Target, a hemerythrin-like domain-containing protein from Azospirillum: MQAISQTGRLINEDHDRTAALLNRLETHLEQAEARGIPALDEEVRALVADLNTELESELTTHFDFEERVLFPLIADSGGHEMVQHLFNEHEVMRPIGRRLQRYCALALRDGFDEDSYGAFVHFGWDILDRLERHLQIEETAFLLAVEALMLNNPDLDAKIAAGYRAS

Starting design, a 75-residue minibinder: RRRRRRRRFRFFFRRRRRRRGFGDDDVDAFFLAQGIKMALDFLRKIKRSNPPQSPERIERFEEQIEEVRDIAEFV

Folding the sequences together gives this model.
Amino acid sequence: MQAISQTGRLINEDHDRTAALLNRLETHLEQAEARGIPALDEEVRALVADLNTELESELTTHFDFEERVLFPLIADSGGHEMVQHLFNEHEVMRPIGRRLQRYCALALRDGFDEDSYGAFVHFGWDILDRLERHLQIEETAFLLAVEALMLNNPDLDAKIAAGYRAS
Amino acid sequence: RRRRRRRRFRFFFRRRRRRRGFGDDDVDAFFLAQGIKMALDFLRKIKRSNPPQSPERIERFEEQIEEVRDIAEFV
Repeated sequence: MQAISQTGRLINEDHDRTAALLNRLETHLEQAEARGIPALDEEVRALVADLNTELESELTTHFDFEERVLFPLIADSGGHEMVQHLFNEHEVMRPIGRRLQRYCALALRDGFDEDSYGAFVHFGWDILDRLERHLQIEETAFLLAVEALMLNNPDLDAKIAAGYRAS
Repeated sequence: RRRRRRRRFRFFFRRRRRRRGFGDDDVDAFFLAQGIKMALDFLRKIKRSNPPQSPERIERFEEQIEEVRDIAEFV
């Protein structure tokens, strides 16, 4: 869903960046069985480096913002079950994402071997499947609730958006 | 309607159809319904706001509700 509030547009931008990275990851993983263990050429190095950076941003900055600012507002407005579900998904994804990030960092330093590439592929698929489903809820039900709240309170929208940009 | 869903829906929902092998589950439908209900409740508030929201913003929000309702029909 394309947002029209300031806060909703910032959420859209984060989701767009994450989804684009997940598409690049999916393209790589789809070829993993036929490829064998890849060398860190320019393309693979860029993917692994971007995953290392963006997983940190997603699992900390984006999830923290939602949990501290948006989830309480939505819960107080009748969306408790939805935000509890999204929070539980965050808690499942955090350790998986951190492990994937760790294998990305190791690969940037030492390259892939059979064991580290096997783990990268395994946790890559796991986080891709979970985060894809998570973003689908966030881009529909969740974002609609955010839009409702922010359009009803433009001053709060501006304040939250300014705080988000500063973090 | 079709234009409103095309770009963003394809981007976020392409994998969902591929990954859900045994069709949809009630969890996704439940959250879509909850979001629509919340949005309809707030639509009444937005229409009574002071100062009033622009007619264009209200129409855009109504289109967002319709988009999510159409997605709920696909899941």

The site is mostly helical. Binder helix 1 faces acidic target residues, including Asp16, Glu26, Glu132 and Glu139, while helices 2 and 3 cover a more hydrophobic target surface around Met82, Leu144, Ala148 and Leu151. All structures and changes in binding described here are computed, not measured. Each mutant is made from, and compared with, the best design so far.

## Mutant 1: G35R

Gly35, in binder helix 2, grazes target Ala141 and Leu144. For this binder, G35R is predicted to hinder binding severely. The mutant cannot be placed reliably on the target, probably because a long, charged side chain has no room here.

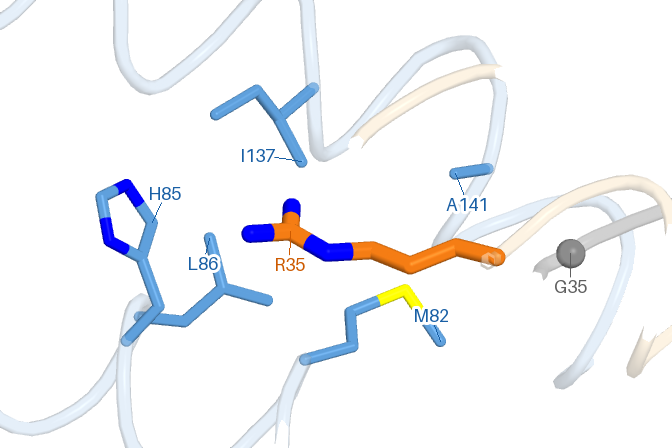
G35R overlaid on the earlier pose, with the old residue gray, the new one orange, and target residues including Met82, His85 and Ala141 blue. These views use one predicted model apiece and draw its polar contacts as dashes; some don't hold up in repeat predictions, and the text doesn't count them.

## Mutant 2: R14K

Arg14, in binder helix 1, hydrogen-bonds to target Asn23 and forms a salt bridge with Glu26. Our calculations indicate that R14K is roughly neutral toward complex formation. Lysine, also positive, keeps both interactions, although binder Arg15 loses its bridge to target Glu132.

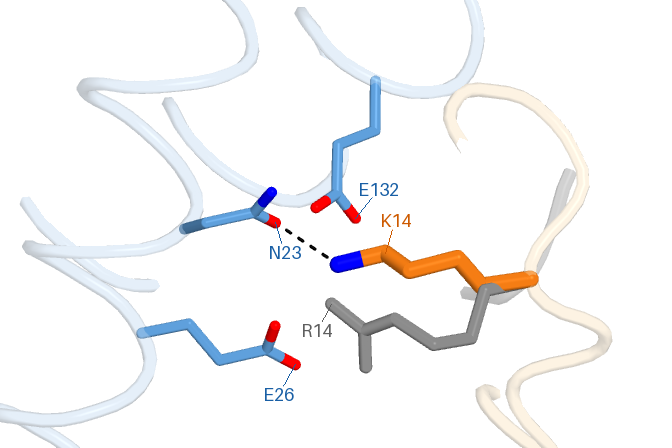
R14K with target Asn23, Glu26 and Glu132.

## Mutant 3: R8K and I46F

Binder Arg8 (helix 1) forms salt bridges with target Asp16 and Glu139 and hydrogen-bonds to the Met1 and Asn12 backbones. Binder Ile46 (helix 2) skims target Asn152. It would seem that the pair leaves predicted affinity lower. Lys8 only brushes target Gln2, Phe46 meets target Leu151, and binder Phe12 loses packing. The loss of arginine's polar network may be responsible, but neither mutation is tested alone.

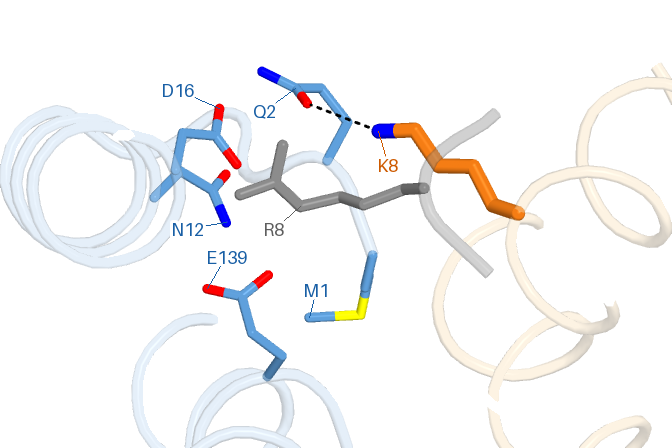
R8K with target Met1, Gln2, Asn12, Asp16 and Glu139.

## Mutant 4: E67D

Glu67, in binder helix 3, rests against target Met1. E67D is expected to leave this binder about as able to bind. The shorter aspartate loses that contact, while binder Phe9 reaches target Met1 and Thr140, perhaps compensating.

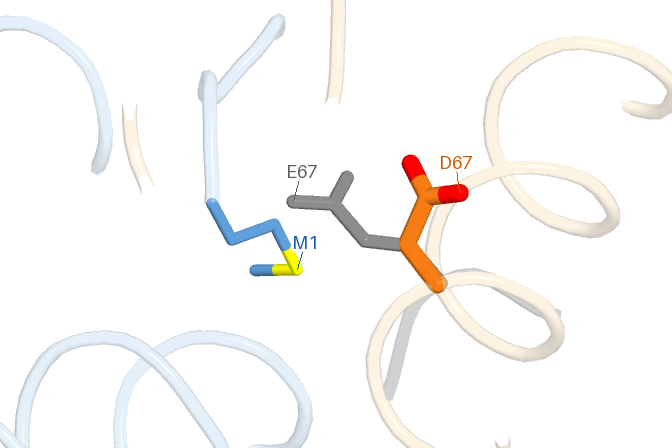
E67D with target Met1.

## Mutant 5: R15I and Q64R

Binder Arg15 (helix 1) pairs with target Glu26 and Glu132 and hydrogen-bonds to Asn23. Binder Gln64 (helix 3) hydrogen-bonds to target Glu147 and the Gln2 backbone. Once both mutations are introduced, predicted binding becomes weaker. Ile15 still touches target Glu132, and Arg64 target Met1, but their polar bonds are gone. Either loss could explain the decline.

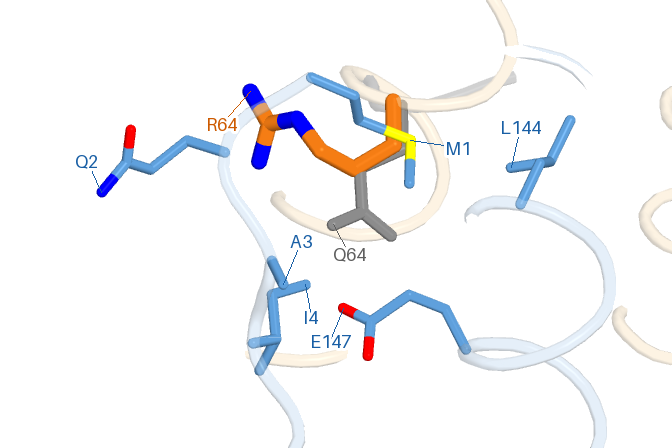
Q64R with target residues including Met1, Gln2 and Glu147.

## Mutant 6: R19A and L32P

Arg19, in a binder loop, forms a salt bridge with target Asp129, and binder Leu32 (helix 2) lies against target Thr140. For this binder, the pair hinders modelled binding. The bridge disappears, and Pro32 only grazes target Ala141. Lost charge pairing, lost packing or proline's strain on the helix could each contribute.

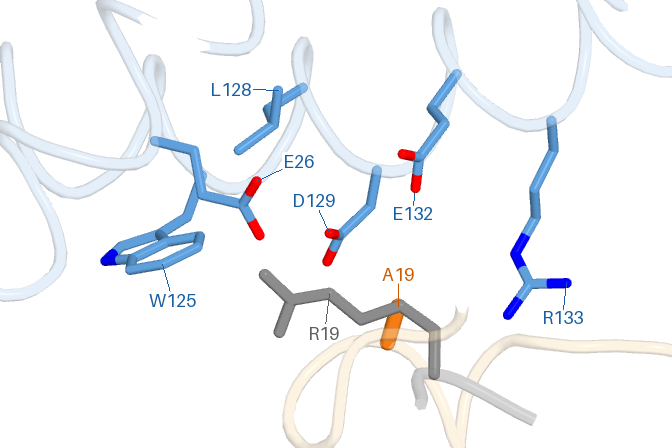
R19A with target residues including Trp125, Asp129 and Glu132.

## Mutant 7: R14M

This mutation removes the charge from binder Arg14, the partner of target Asn23 and Glu26. Our calculations indicate that R14M has little effect on complex formation. Met14 makes no lasting contact, which suggests that the polar bonds at this position are dispensable.

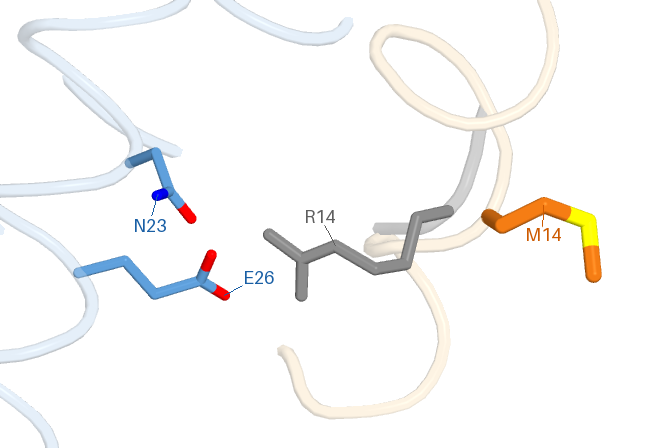
R14M with target Asn23 and Glu26.

## Mutant 8: I46L

Ile46, in binder helix 2, makes only glancing contact with target Asn152. It would seem that I46L leaves computed affinity higher, and this mutant replaces the starting design as the best design so far. Leu46 settles against target Leu151 and Asn152. Leucine branches farther from the backbone, which probably suits both this surface and the helix.

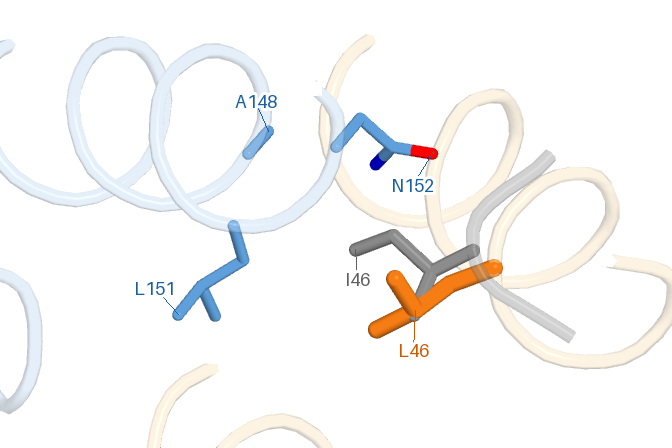
I46L with target Ala148, Leu151 and Asn152.

## Mutant 9: I65Q

In the best design so far, Ile65 of helix 3 sits against target Leu144. I65Q is expected to leave this binder far less able to bind. Gln65 holds no steady contact, and the binder shifts, drawing its Phe31 off target Met82 and His85. A polar amide probably cannot sustain the hydrophobic packing that seats the binder.

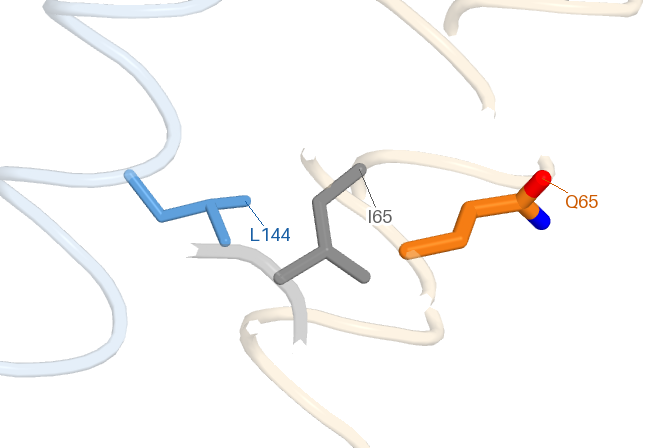
I65Q with target Leu144.

## Mutant 10: R4Y

Arg4, early in binder helix 1, brushes target Gln2. Once R4Y is introduced, predicted binding is neither appreciably tighter nor weaker. Tyr4 lies against Gln2 and hydrogen-bonds to it, but a bond to the target's terminal loop apparently adds little.

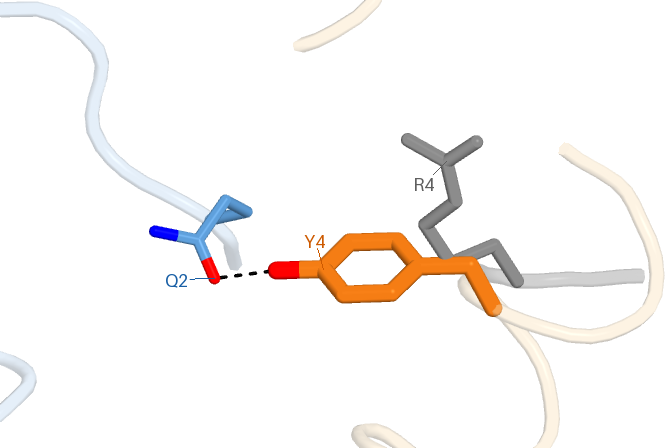
R4Y with target Gln2.

## Mutant 11: M38P

Met38, in binder helix 2, nestles among target Ile74, Ser77, Gly78, Gly79 and Ala145. For this binder, M38P is predicted to hinder binding greatly. Pro38 meets target Glu81 instead, the pose changes, and binder Phe31 leaves target Met82 and His85. Proline, lacking a backbone amide hydrogen, probably distorts the helix as well as vacating the patch.

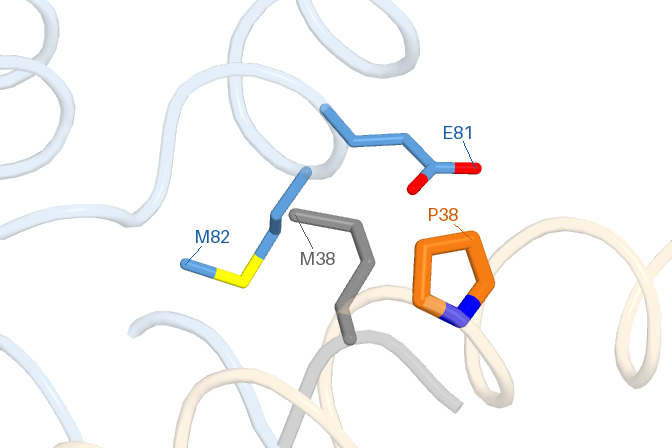
M38P with target Glu81 and Met82, the old binder overlaid on the new pose.

## Mutant 12: F13H

Phe13, in binder helix 1, contacts target Gln136 and Thr140. Our calculations indicate that F13H is about neutral toward complex formation. His13 has no stable partner, the pose shifts, and binder Arg8 loses its salt bridges, while binder Phe61 gains target Leu144. The contacts do not explain why this costs so little.

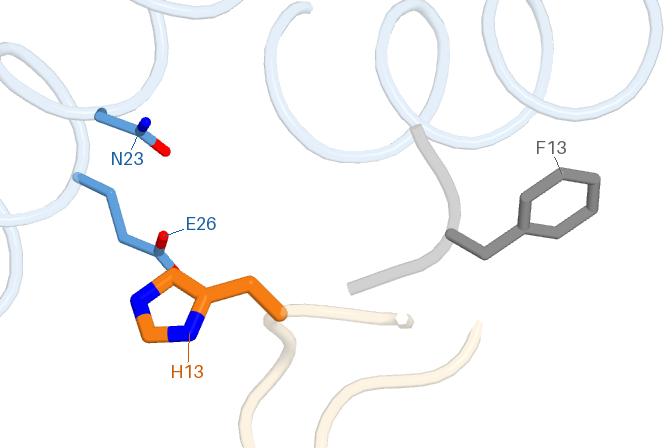
F13H with target Asn23 and Glu26, the old binder overlaid on the new pose.

## Mutant 13: R4M

Binder Arg4 lies just within reach of target Gln2. It would seem that R4M leaves predicted affinity about where it was. Methionine's contact is equally faint, and together with R4Y this suggests a tolerant, peripheral position.

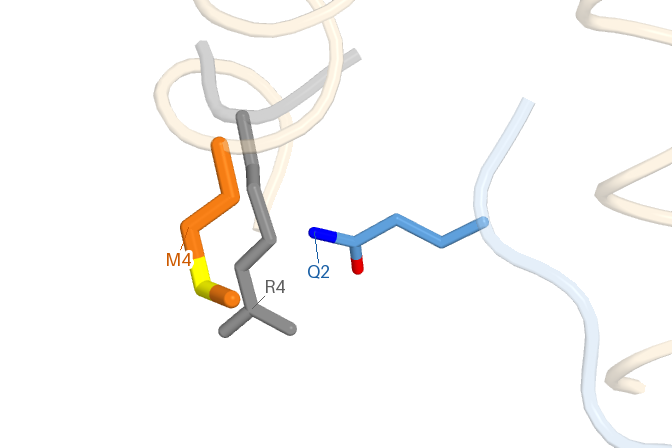
R4M with target Gln2.

## Mutant 14: F61L

Phe61, in binder helix 3, lies across target Glu147, Ala148 and Leu151. F61L is expected to leave this binder better able to bind, and it joins I46L in the best design so far. Leu61 keeps target Ala148 and Leu151 but gives up Glu147. No new contact explains the gain, though the smaller side chain may fit more easily.

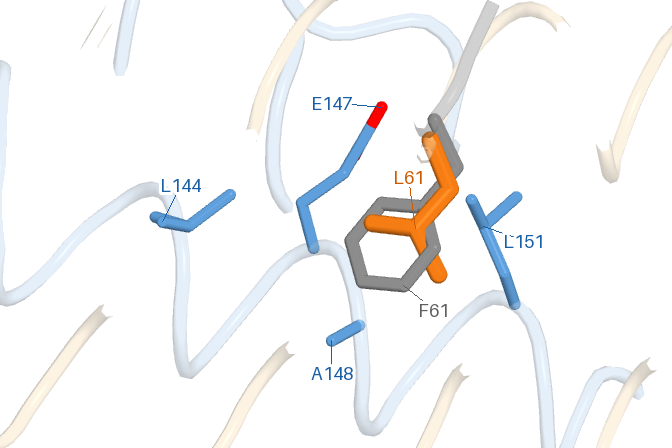
F61L with target Leu144, Glu147, Ala148 and Leu151.

## Mutant 15: F31V

Phe31, in binder helix 2, contacts target Glu81, Met82 and His85. Once F31V is introduced, modelled binding is essentially unchanged. Val31 retains Met82 and His85, and binder Val27 also closes on His85, so an aromatic ring appears unnecessary.

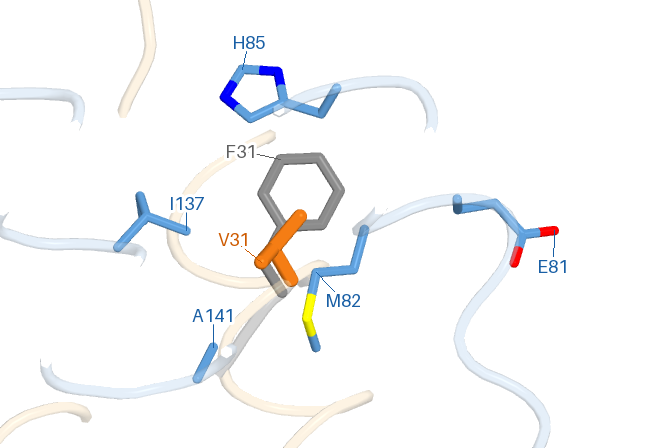
F31V with target residues including Glu81, Met82 and His85.

## Mutant 16: V27L

Val27, in a binder loop, skims target His85. For this binder, V27L is predicted to be roughly binding-neutral. Leu27 finds no lasting contact, and there was probably little to lose.

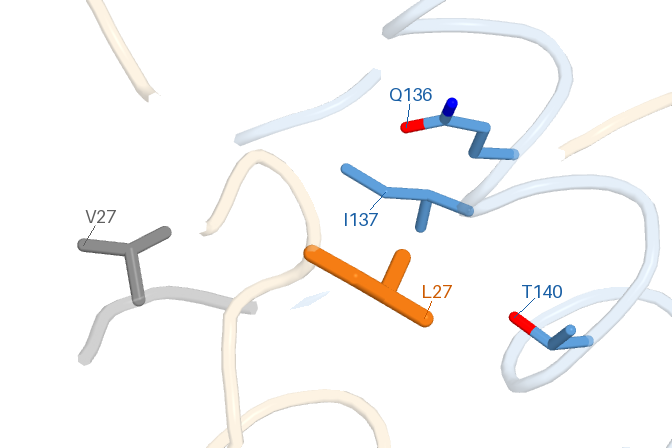
V27L with target Gln136, Ile137 and Thr140, the old binder overlaid on the new pose.

## Mutant 17: R18D and R60N

Binder Arg18 (helix 1) has no steady target partner, while binder Arg60 (helix 3) touches target Ile4 and hydrogen-bonds to the Gln2 backbone. Our calculations indicate that the pair is about neutral toward complex formation. Asp18 remains unengaged, and Asn60 keeps target Ile4 but loses the hydrogen bond. Neither arginine seems essential, though offsetting effects are possible.

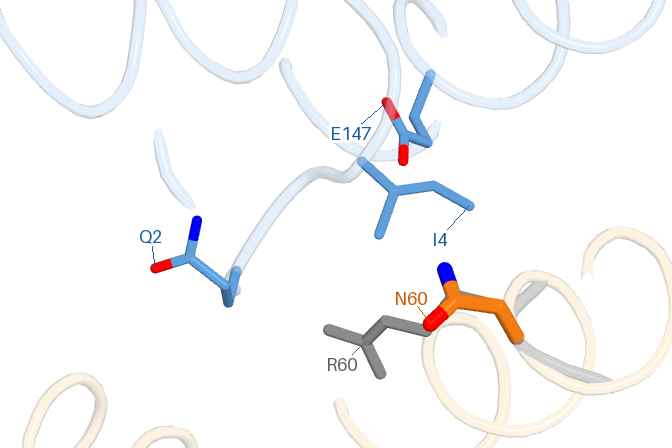
R60N with target Gln2, Ile4 and Glu147.

## Mutant 18: F12I and M38I

Binder Phe12 (helix 1) contacts target His15, Ala19, Leu135 and Glu139, and its backbone hydrogen-bonds to Gln136. Binder Met38 covers target Ile74, Ser77 to Gly79, and Ala145. It would seem that the pair leaves predicted affinity higher, and both mutations are kept. Ile12 retains the backbone bond and lies against target Gln136 and Glu139. Ile38 keeps target Ser77, Gly78 and Ala145, and binder Arg57 gains target Leu151. Compact hydrophobic side chains may seat the helices better, but neither mutation can be credited alone.

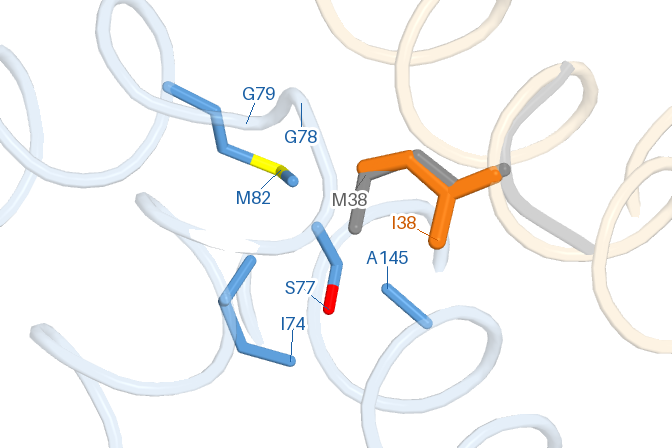
M38I with target residues including Ser77, Gly78 and Ala145.

## The final design

The best design overall carries F12I, M38I, I46L and F61L, and is predicted to bind far better than the starting design.

Final sequence: RRRRRRRRFRFIFRRRRRRRGFGDDDVDAFFLAQGIKIALDFLRKLKRSNPPQSPERIERLEEQIEEVRDIAEFV

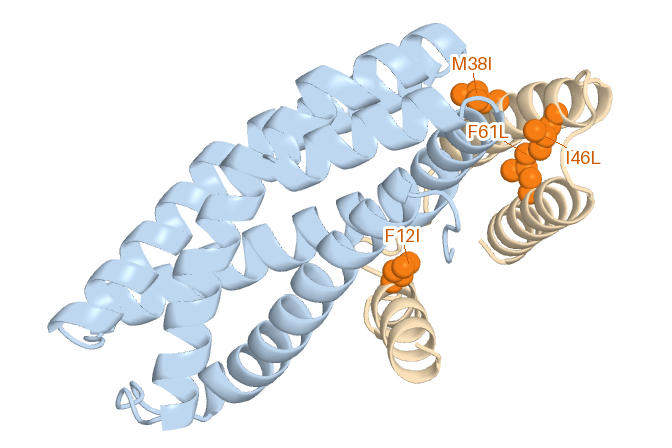
The final complex, with the target pale blue, the binder pale orange, and side chains that differ from the start as orange spheres.

## What the target wants from a binder

The predictions favor well-fitted aliphatic side chains along the target helix from Leu144 to Asn152. Leucine at binder positions 46 and 61 has the clearest support, and position 65 appears to need a hydrophobic residue against target Leu144. Isoleucines at binder positions 12 and 38 are favored as a pair, while position 31 accepts phenylalanine or valine.

Toward the target's acidic residues, the predictions favor keeping binder Arg8, Arg15 and Arg19 for salt bridges and Gln64 for hydrogen bonds. This evidence is weaker, since it comes from double mutants, and the Arg8 bridges vanish in F13H at little predicted cost. Binder positions 4, 13, 14, 18, 27, 60 and 67 tolerate the replacements tried.

The changes most disfavored by the predictions are a bulky, charged residue at binder Gly35, a polar one at Ile65, and proline within helix 2, most clearly at position 38.